The target is small ribosomal subunit protein bS6c.

Target sequence: MSLTLNTYETIYVLKPDVTDSLNLSLVNYYKSLLKEKGASNIVVQHRGRRHLSYNIAYYYDGIYVQMNYQANGQLVNFLEKSMRFNENIIRYLTVQQGIVDSVNVY

Starting minibinder sequence: SEAEKQVESLYELFKEVLEKKPEENLKRISIPADQVVDKNGNSLIPMLQERFKEEGFTATVLRGPDDPDLPAILQIRKN

Backbone model:
């Protein structure tokens, strides 16, 4: 078994006019995409509507969603490409953590 | 300035992630290419690197925003 999954966190920001129904559909869509591509330990946190310190495409608010998951790098590339072309997402950022993990030393 | 605000907004988003695991000294950030260029197409990466440096991080560019189809990638080291 491969134990080389990396730890990622992706935050994406939705347009403020996205309905609760569409937000839920997008959450379910991205959770399913992560599962289909082999991610594990998927946790989604709704961070709520937040005022943007920098307006993006004339939006001063955004709806923040956070996903924590373990995956390989190919999955992250696929996820980010899907988000890039999603017209409801105005910003996203992915952080890989534990890159220089010293688990086998010290 | 507008560029400074854009950079600050990106740093604020990173800081929310950072606060959850502050003991990790190395992280890698994937940022859409179009979010790290200003309205004139100039890279914001140098300004973002300075913003990280002000807070005690070293941001190394692994991939710049030259290809709009690929994300920019920064490696962030604490200290």
């Amino acid at each position: 078994m491969s134990l080389t999954l990396n730890t990622y966190e992706t935050i994406y920001v939705l347009k403020p006019d996205v309905t609760d129904s569409l937000n839920l559909s997008l959450v379910n869509y991205y959770k399913s995409l992560l599962k289909e591509k082999g991610a594990s330990n998927i946790v989604v946190q709704h961070r709520g509507r937040r005022h943007l310190s920098y307006n993006i495409a004339y939006y001063y608010d955004g709806i923040y969603v956070q996903m924590n998951y373990q995956a390989n790098g190919q999955l992250v590339n696929f996820l980010e490409k899907s988000m890039r072309f999603n017209e409801n997402i105005i910003r996203y950022l992915t952080v890989q953590q534990g890159i220089v993990d010293s688990v086998n030393v010290y | 300035s507008e560029a400074e605000k854009q950079v600050e907004s990106l740093y604020e988003l990173f800081k929310e992630v950072l606060e959850k695991k502050p003991e990790e000294n190395l992280k890698r950030i994937s940022i859409p290419a179009d979010q790290v260029v200003d309205k004139n197409g100039n890279s914001l990466i140098p300004m973002l690197q300075e913003r990280f440096k002000e807070e005690g991080f070293t941001a190394t560019v692994l991939r710049g925003p030259d290809d709009p189809d690929l994300p920019a990638i920064l490696q962030i080291r604490k200290n």

All structures and binding effects described here are computed predictions, not measurements.

## Variant 1: position 20

Mutating the binder from K to R at position 20 is predicted to stabilize the complex. In the first helix, K20 sits near the like charge of target R47 without a compensating partner. R20 keeps that neighbor, but also forms a salt bridge with target E9 and a hydrogen bond with target Q66, packing against both. The reach of its broad guanidinium group probably explains the gain. This variant becomes the parent sequence.

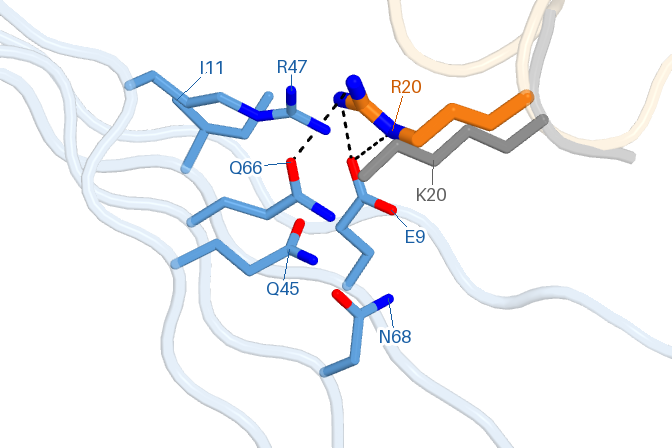
K to R at position 20, with the old side chain in gray, the new one in orange, and target residues including E9, R47 and Q66 in blue. The close-ups each come from a single predicted structure, whose polar contacts are dashed; the text counts only contacts that most of the models share.

## Variant 2: positions 29 and 35

With I to V at position 29 and Q to E at position 35, computed binding goes up. In the binder's first strand, V29 rests against target V95 just as I29 does. Loop position 35 trades a hydrogen bond to the backbone of target Y92 for packing and a salt bridge with target R91. The charge pair is a plausible cause, although neither mutation is tested alone. Both enter the parent sequence.

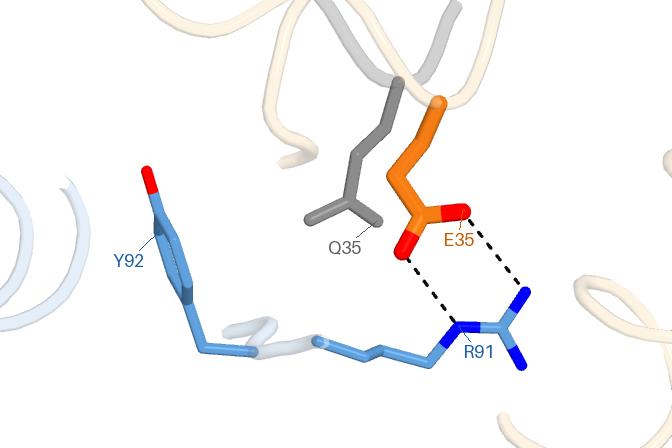
Q to E at position 35, beside target R91 and Y92.

## Variant 3: position 5

Changing K to R at position 5 is predicted to be neutral. Either side chain only grazes target Y54 from the first helix, so arginine seems to have little to engage. A hydrogen bond appears between binder E2 and target Y54 without evident benefit, and the parent sequence keeps K5.

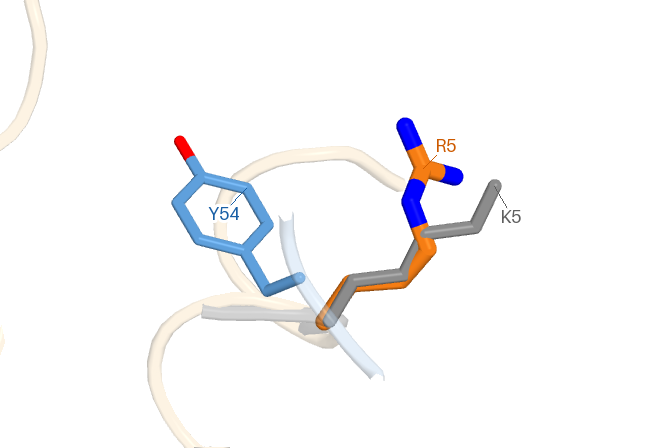
K to R at position 5, with target Y54.

## Variant 4: position 5 again

For K to Q at position 5, computed binding is essentially unchanged. Glutamine removes the positive charge and has the same glancing contact with target Y54. Together with variant 3, this suggests that charge matters little here. The mutation is not retained.

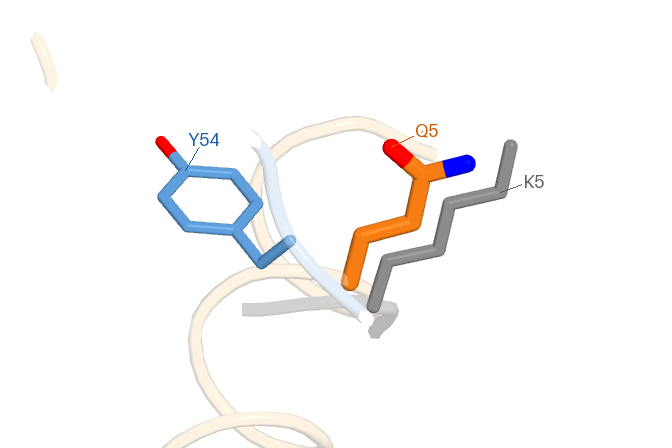
K to Q at position 5, with target Y54.

## Variant 5: position 24

The mutation E to K at position 24 is predicted to be deleterious. From a binder loop, E24 lies against target Q97 and hydrogen bonds to the backbone of target G98, whereas K24 makes no lasting contact. A carboxylate can accept a hydrogen bond from a backbone NH and a lysine ammonium group cannot, which may explain the loss. E24 stays.

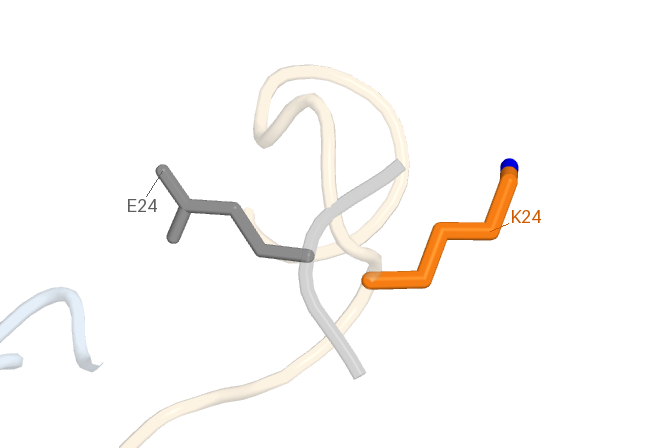
E to K at position 24, with the old binder overlaid on the new pose and no target residue near enough to draw.

## Variant 6: position 12

Computed binding holds steady after the mutation E to S at position 12. In the first helix, E12 hydrogen bonds to target S53, and the shorter serine loses this contact. The bond apparently contributes little, as is common for polar groups that water can satisfy equally well. The parent sequence is unchanged.

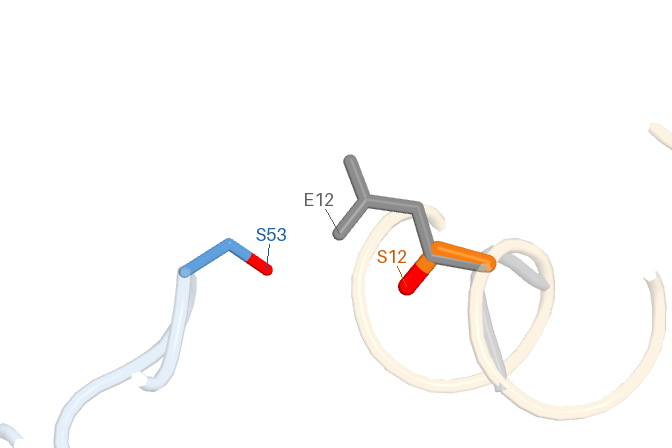
E to S at position 12, near target S53.

## Variant 7: positions 20 and 30

Combining R to M at position 20 with S to T at position 30 is predicted to destabilize the complex. Uncharged M20 gives up the salt bridge to target E9 and the hydrogen bond to target Q66. On the binder strand, T30 preserves the hydrogen bond to target E80 and the backbone pairing with target T94. Position 20 is therefore the likelier cause, though the effects are not separated. Neither mutation is kept.

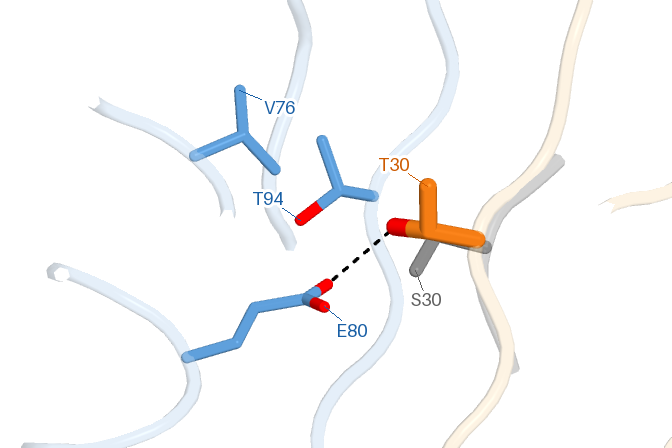
S to T at position 30, with target V76, E80 and T94.

## Variant 8: positions 6 and 13

The pair Q to N at position 6 and L to F at position 13 is predicted to be neutral. In the first helix, the shorter N6 loses the hydrogen bond and most of the packing with target Y54. F13 keeps leucine's contacts with target I11, Y64, R91 and L93, and extends to target V13. Gains and losses may cancel, or both mutations may matter little. The parent sequence retains Q6 and L13.

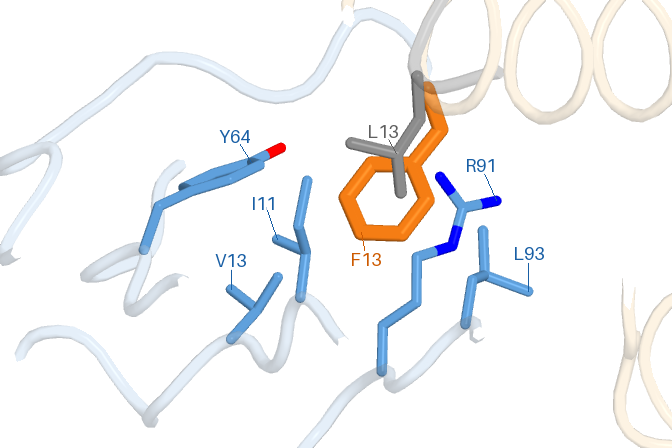
L to F at position 13, among target I11, V13, Y64, R91 and L93.

## Variant 9: position 17

With V to R at position 17, computed binding goes down sharply. From the first helix, V17 fits against target E9, I11 and V95. R17 adds a salt bridge to target E9 and a hydrogen bond to target Q66, but brings positive charge near target R47. The binder also shifts, and its Q6, E12 and L13 lose contacts with target Y54, S53 and I11, respectively. A long, charged side chain here seems to disturb the seating of the helix. V17 remains.

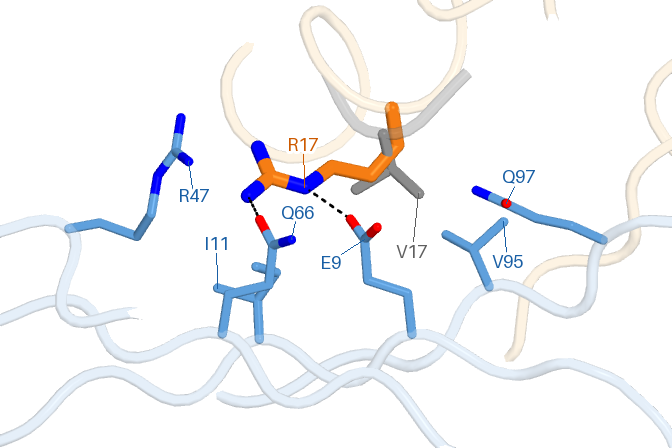
V to R at position 17, with target residues including E9, I11, R47, Q66 and V95.

## Variant 10: position 12 again

Mutating E to D at position 12 leaves computed binding about level. Aspartate keeps the charge but is one methylene shorter, and only brushes target S53. As with serine, losing the hydrogen bond has no clear cost. E12 stays in the parent sequence.

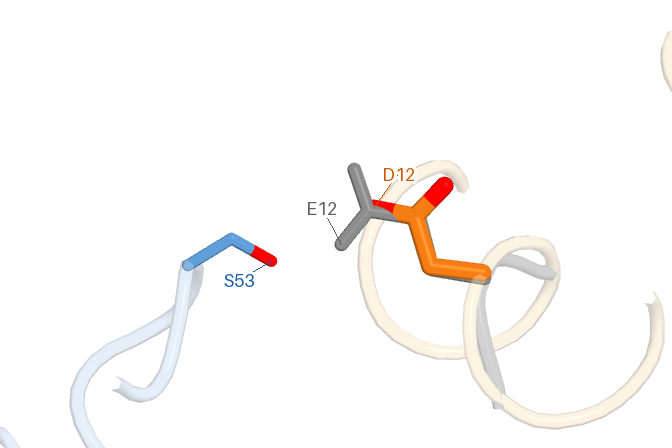
E to D at position 12, near target S53.

## Variant 11: positions 10 and 20

Together, L to E at position 10 and R to S at position 20 are predicted to be strongly deleterious. In the first helix, E10 turns a faint contact with target R91 into a salt bridge. S20 hydrogen bonds to target E9 and Q97, but lacks arginine's salt bridge and its bond to target Q66. That loss may be compounded by placing a charge where the helix has a hydrophobic leucine, although the shares are unknown. Both mutations are dropped.

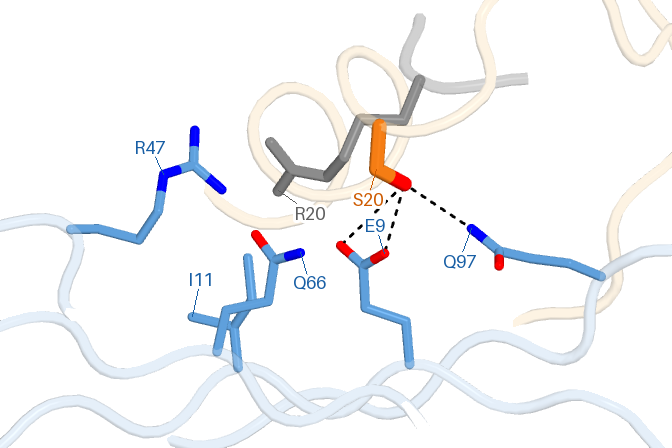
R to S at position 20, with target E9, I11, R47, Q66 and Q97.

## Variant 12: positions 24 and 28

Computed binding goes down when E to K at position 24 accompanies R to H at position 28. K24 again loses the contacts with target Q97 and G98. On the strand, H28 keeps the backbone pairing with target Q96 and adds packing and a hydrogen bond there, while leaving target I99. Since K24 alone is predicted to be deleterious, the histidine need not be responsible. The parent sequence takes neither.

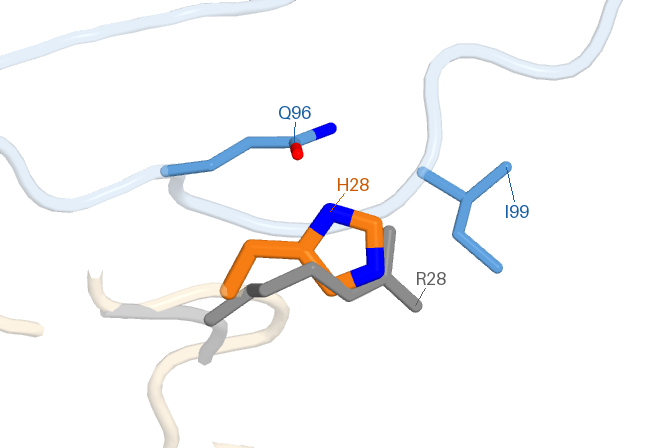
R to H at position 28, beside target Q96 and I99.

## Variant 13: positions 2 and 27

The combination of E to T at position 2 and K to F at position 27 is predicted to be beneficial. At the start of the helix, position 2 remains at the fringe of target Y54. On the strand, F27 meets target V95 and Q97 as lysine does, but its ring may cover them better. Binder V29 and I31 gain packing against target L93, while some helix packing is lost. Neither mutation is isolated, and both join the parent sequence.

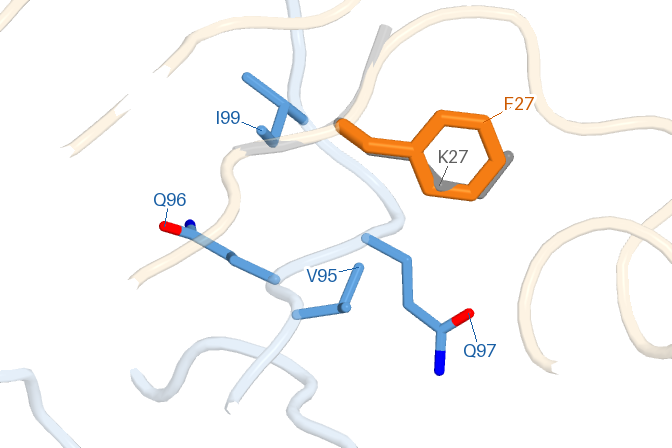
K to F at position 27, with target V95, Q96, Q97 and I99.

## Variant 14: position 19

Changing E to D at position 19 has no appreciable effect on computed binding. Neither acid makes a persistent contact with the target from this helix position, and the charge is conserved. The mutation is not carried forward.

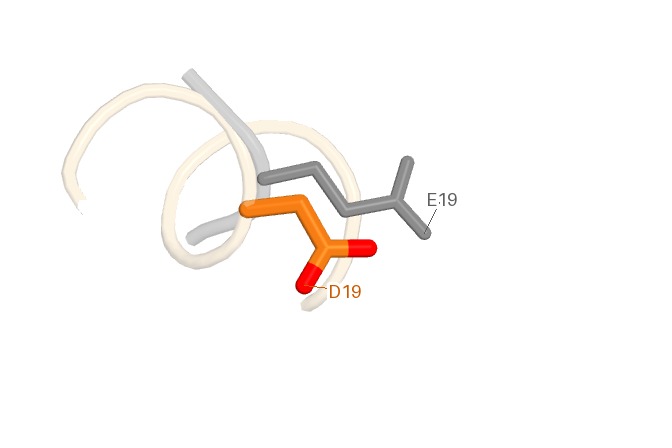
E to D at position 19, with no target residue near enough to draw.

## Variant 15: positions 20 and 28

A variant with R to W at position 20 and R to L at position 28 is predicted to destabilize the complex. W20 leans on target Q45 and forfeits the polar bonds to target E9 and Q66. L28 maintains the backbone pairing with target Q96 and packs against target Q96 and I99. As in variants 7 and 11, the contacts point toward the loss of R20, without isolating it. Both arginines stay.

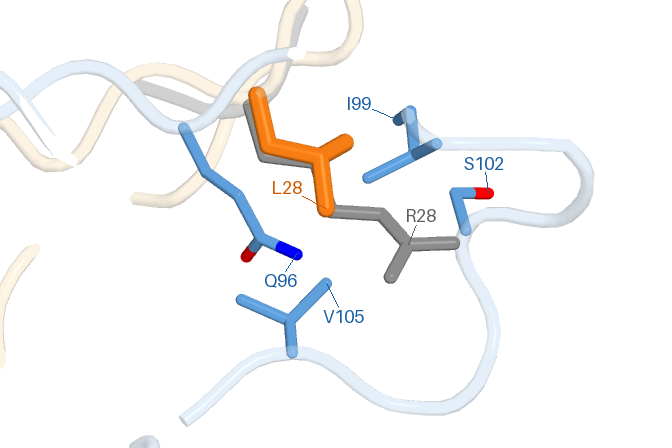
R to L at position 28, with target Q96, I99, S102 and V105.

## Variant 16: positions 2 and 14

With T to Y at position 2 and F to W at position 14, computed binding goes down. Y2 has no stable contact, and W14 only skims target L93 and V95. Meanwhile, binder Q6 leaves target Y54 and hydrogen bonds to target R91. The larger rings may alter how the helix sits, but the contacts do not reveal which is responsible. The parent sequence stands.

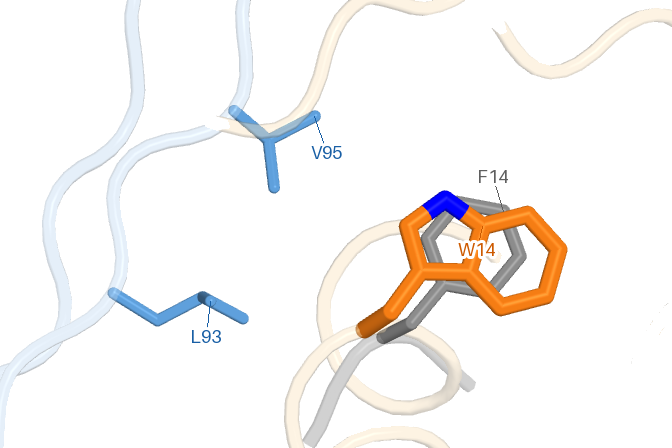
F to W at position 14, near target L93 and V95.

## Variant 17: position 14

The single mutation F to I at position 14 is predicted to stabilize the complex. F14 scarcely meets target L93, whereas the smaller, branched I14 packs against it. Binder K21 also gains a salt bridge with target E9 and a hydrogen bond with target Q97, although binder R20 loses packing against target Q66. A better shape match may let the helix and following loop settle more favorably. I14 enters the parent sequence.

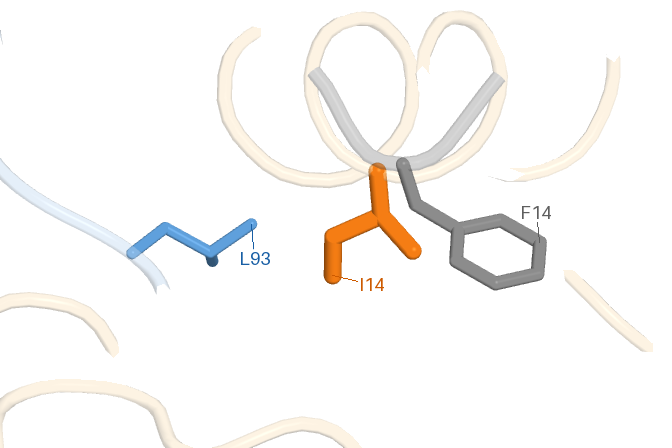
F to I at position 14, beside target L93.

## Variant 18: position 6

Mutating Q to E at position 6 is predicted to be neutral. Glutamate has nearly the same shape as glutamine and preserves both the hydrogen bond and the packing with target Y54. Binder I31 loses its contact with target L93 at no clear net cost. Q6 is retained.

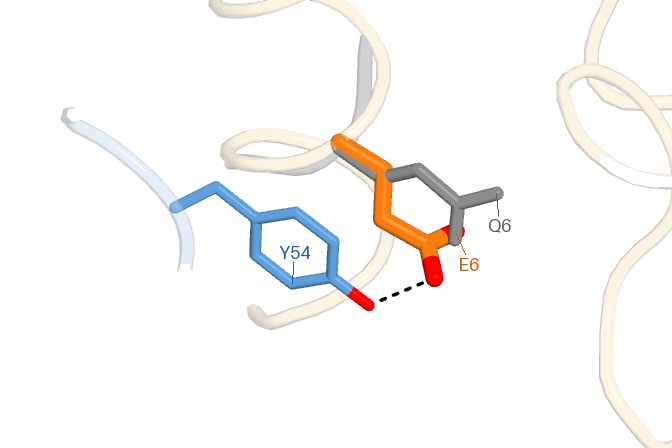
Q to E at position 6, with target Y54.

## The resulting design and the target's preferences

Variant 17 is the best design overall, with computed binding far above that of the starting sequence. It carries the new residues T2, I14, R20, F27, V29 and E35, and its interface is predicted with confidence.

Final sequence: STAEKQVESLYELIKEVLERKPEENLFRVSIPADEVVDKNGNSLIPMLQERFKEEGFTATVLRGPDDPDLPAILQIRKN

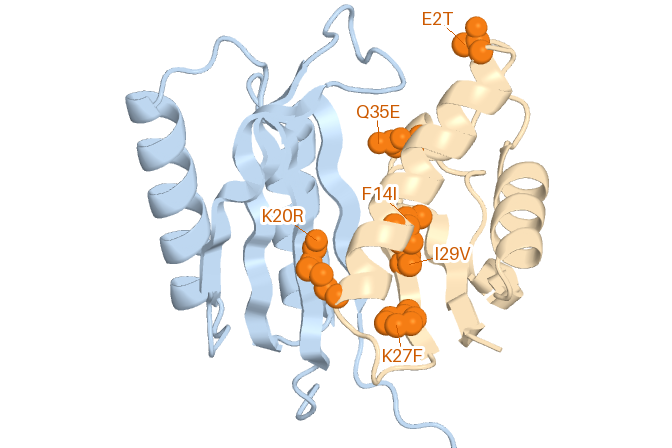
The final complex, with the target in pale blue, the binder in pale orange, and side chains that differ from the start as orange spheres.

The predictions favor a binder whose helix and strand together cover target L93 and V95 with nonpolar side chains. The helix supplies aliphatic L13, I14 and V17, and the strand supplies aromatic F27 and branched V29 and I31. Fit appears to matter more than bulk, since isoleucine outperforms phenylalanine at position 14. Binder positions 28 and 30 pair with target Q96 and T94 through backbone hydrogen bonds, which survive each side chain tried there.

Around this center, the predictions favor complementary polar groups. Binder R20 and K21 provide positive charge for target E9, with R20 also bonding to target Q66. The binder's acidic E16, E35 and D69 meet target R50, R91 and R84, respectively, and binder E24 reaches the backbone of target G98. Binder positions 5, 12 and 19 tolerate the mutations tried.

The changes to avoid, according to these predictions, are arginine in place of compact V17, lysine in place of E24, and probably replacement of R20. A new salt bridge is not expected to help when it comes at the expense of the surrounding fit.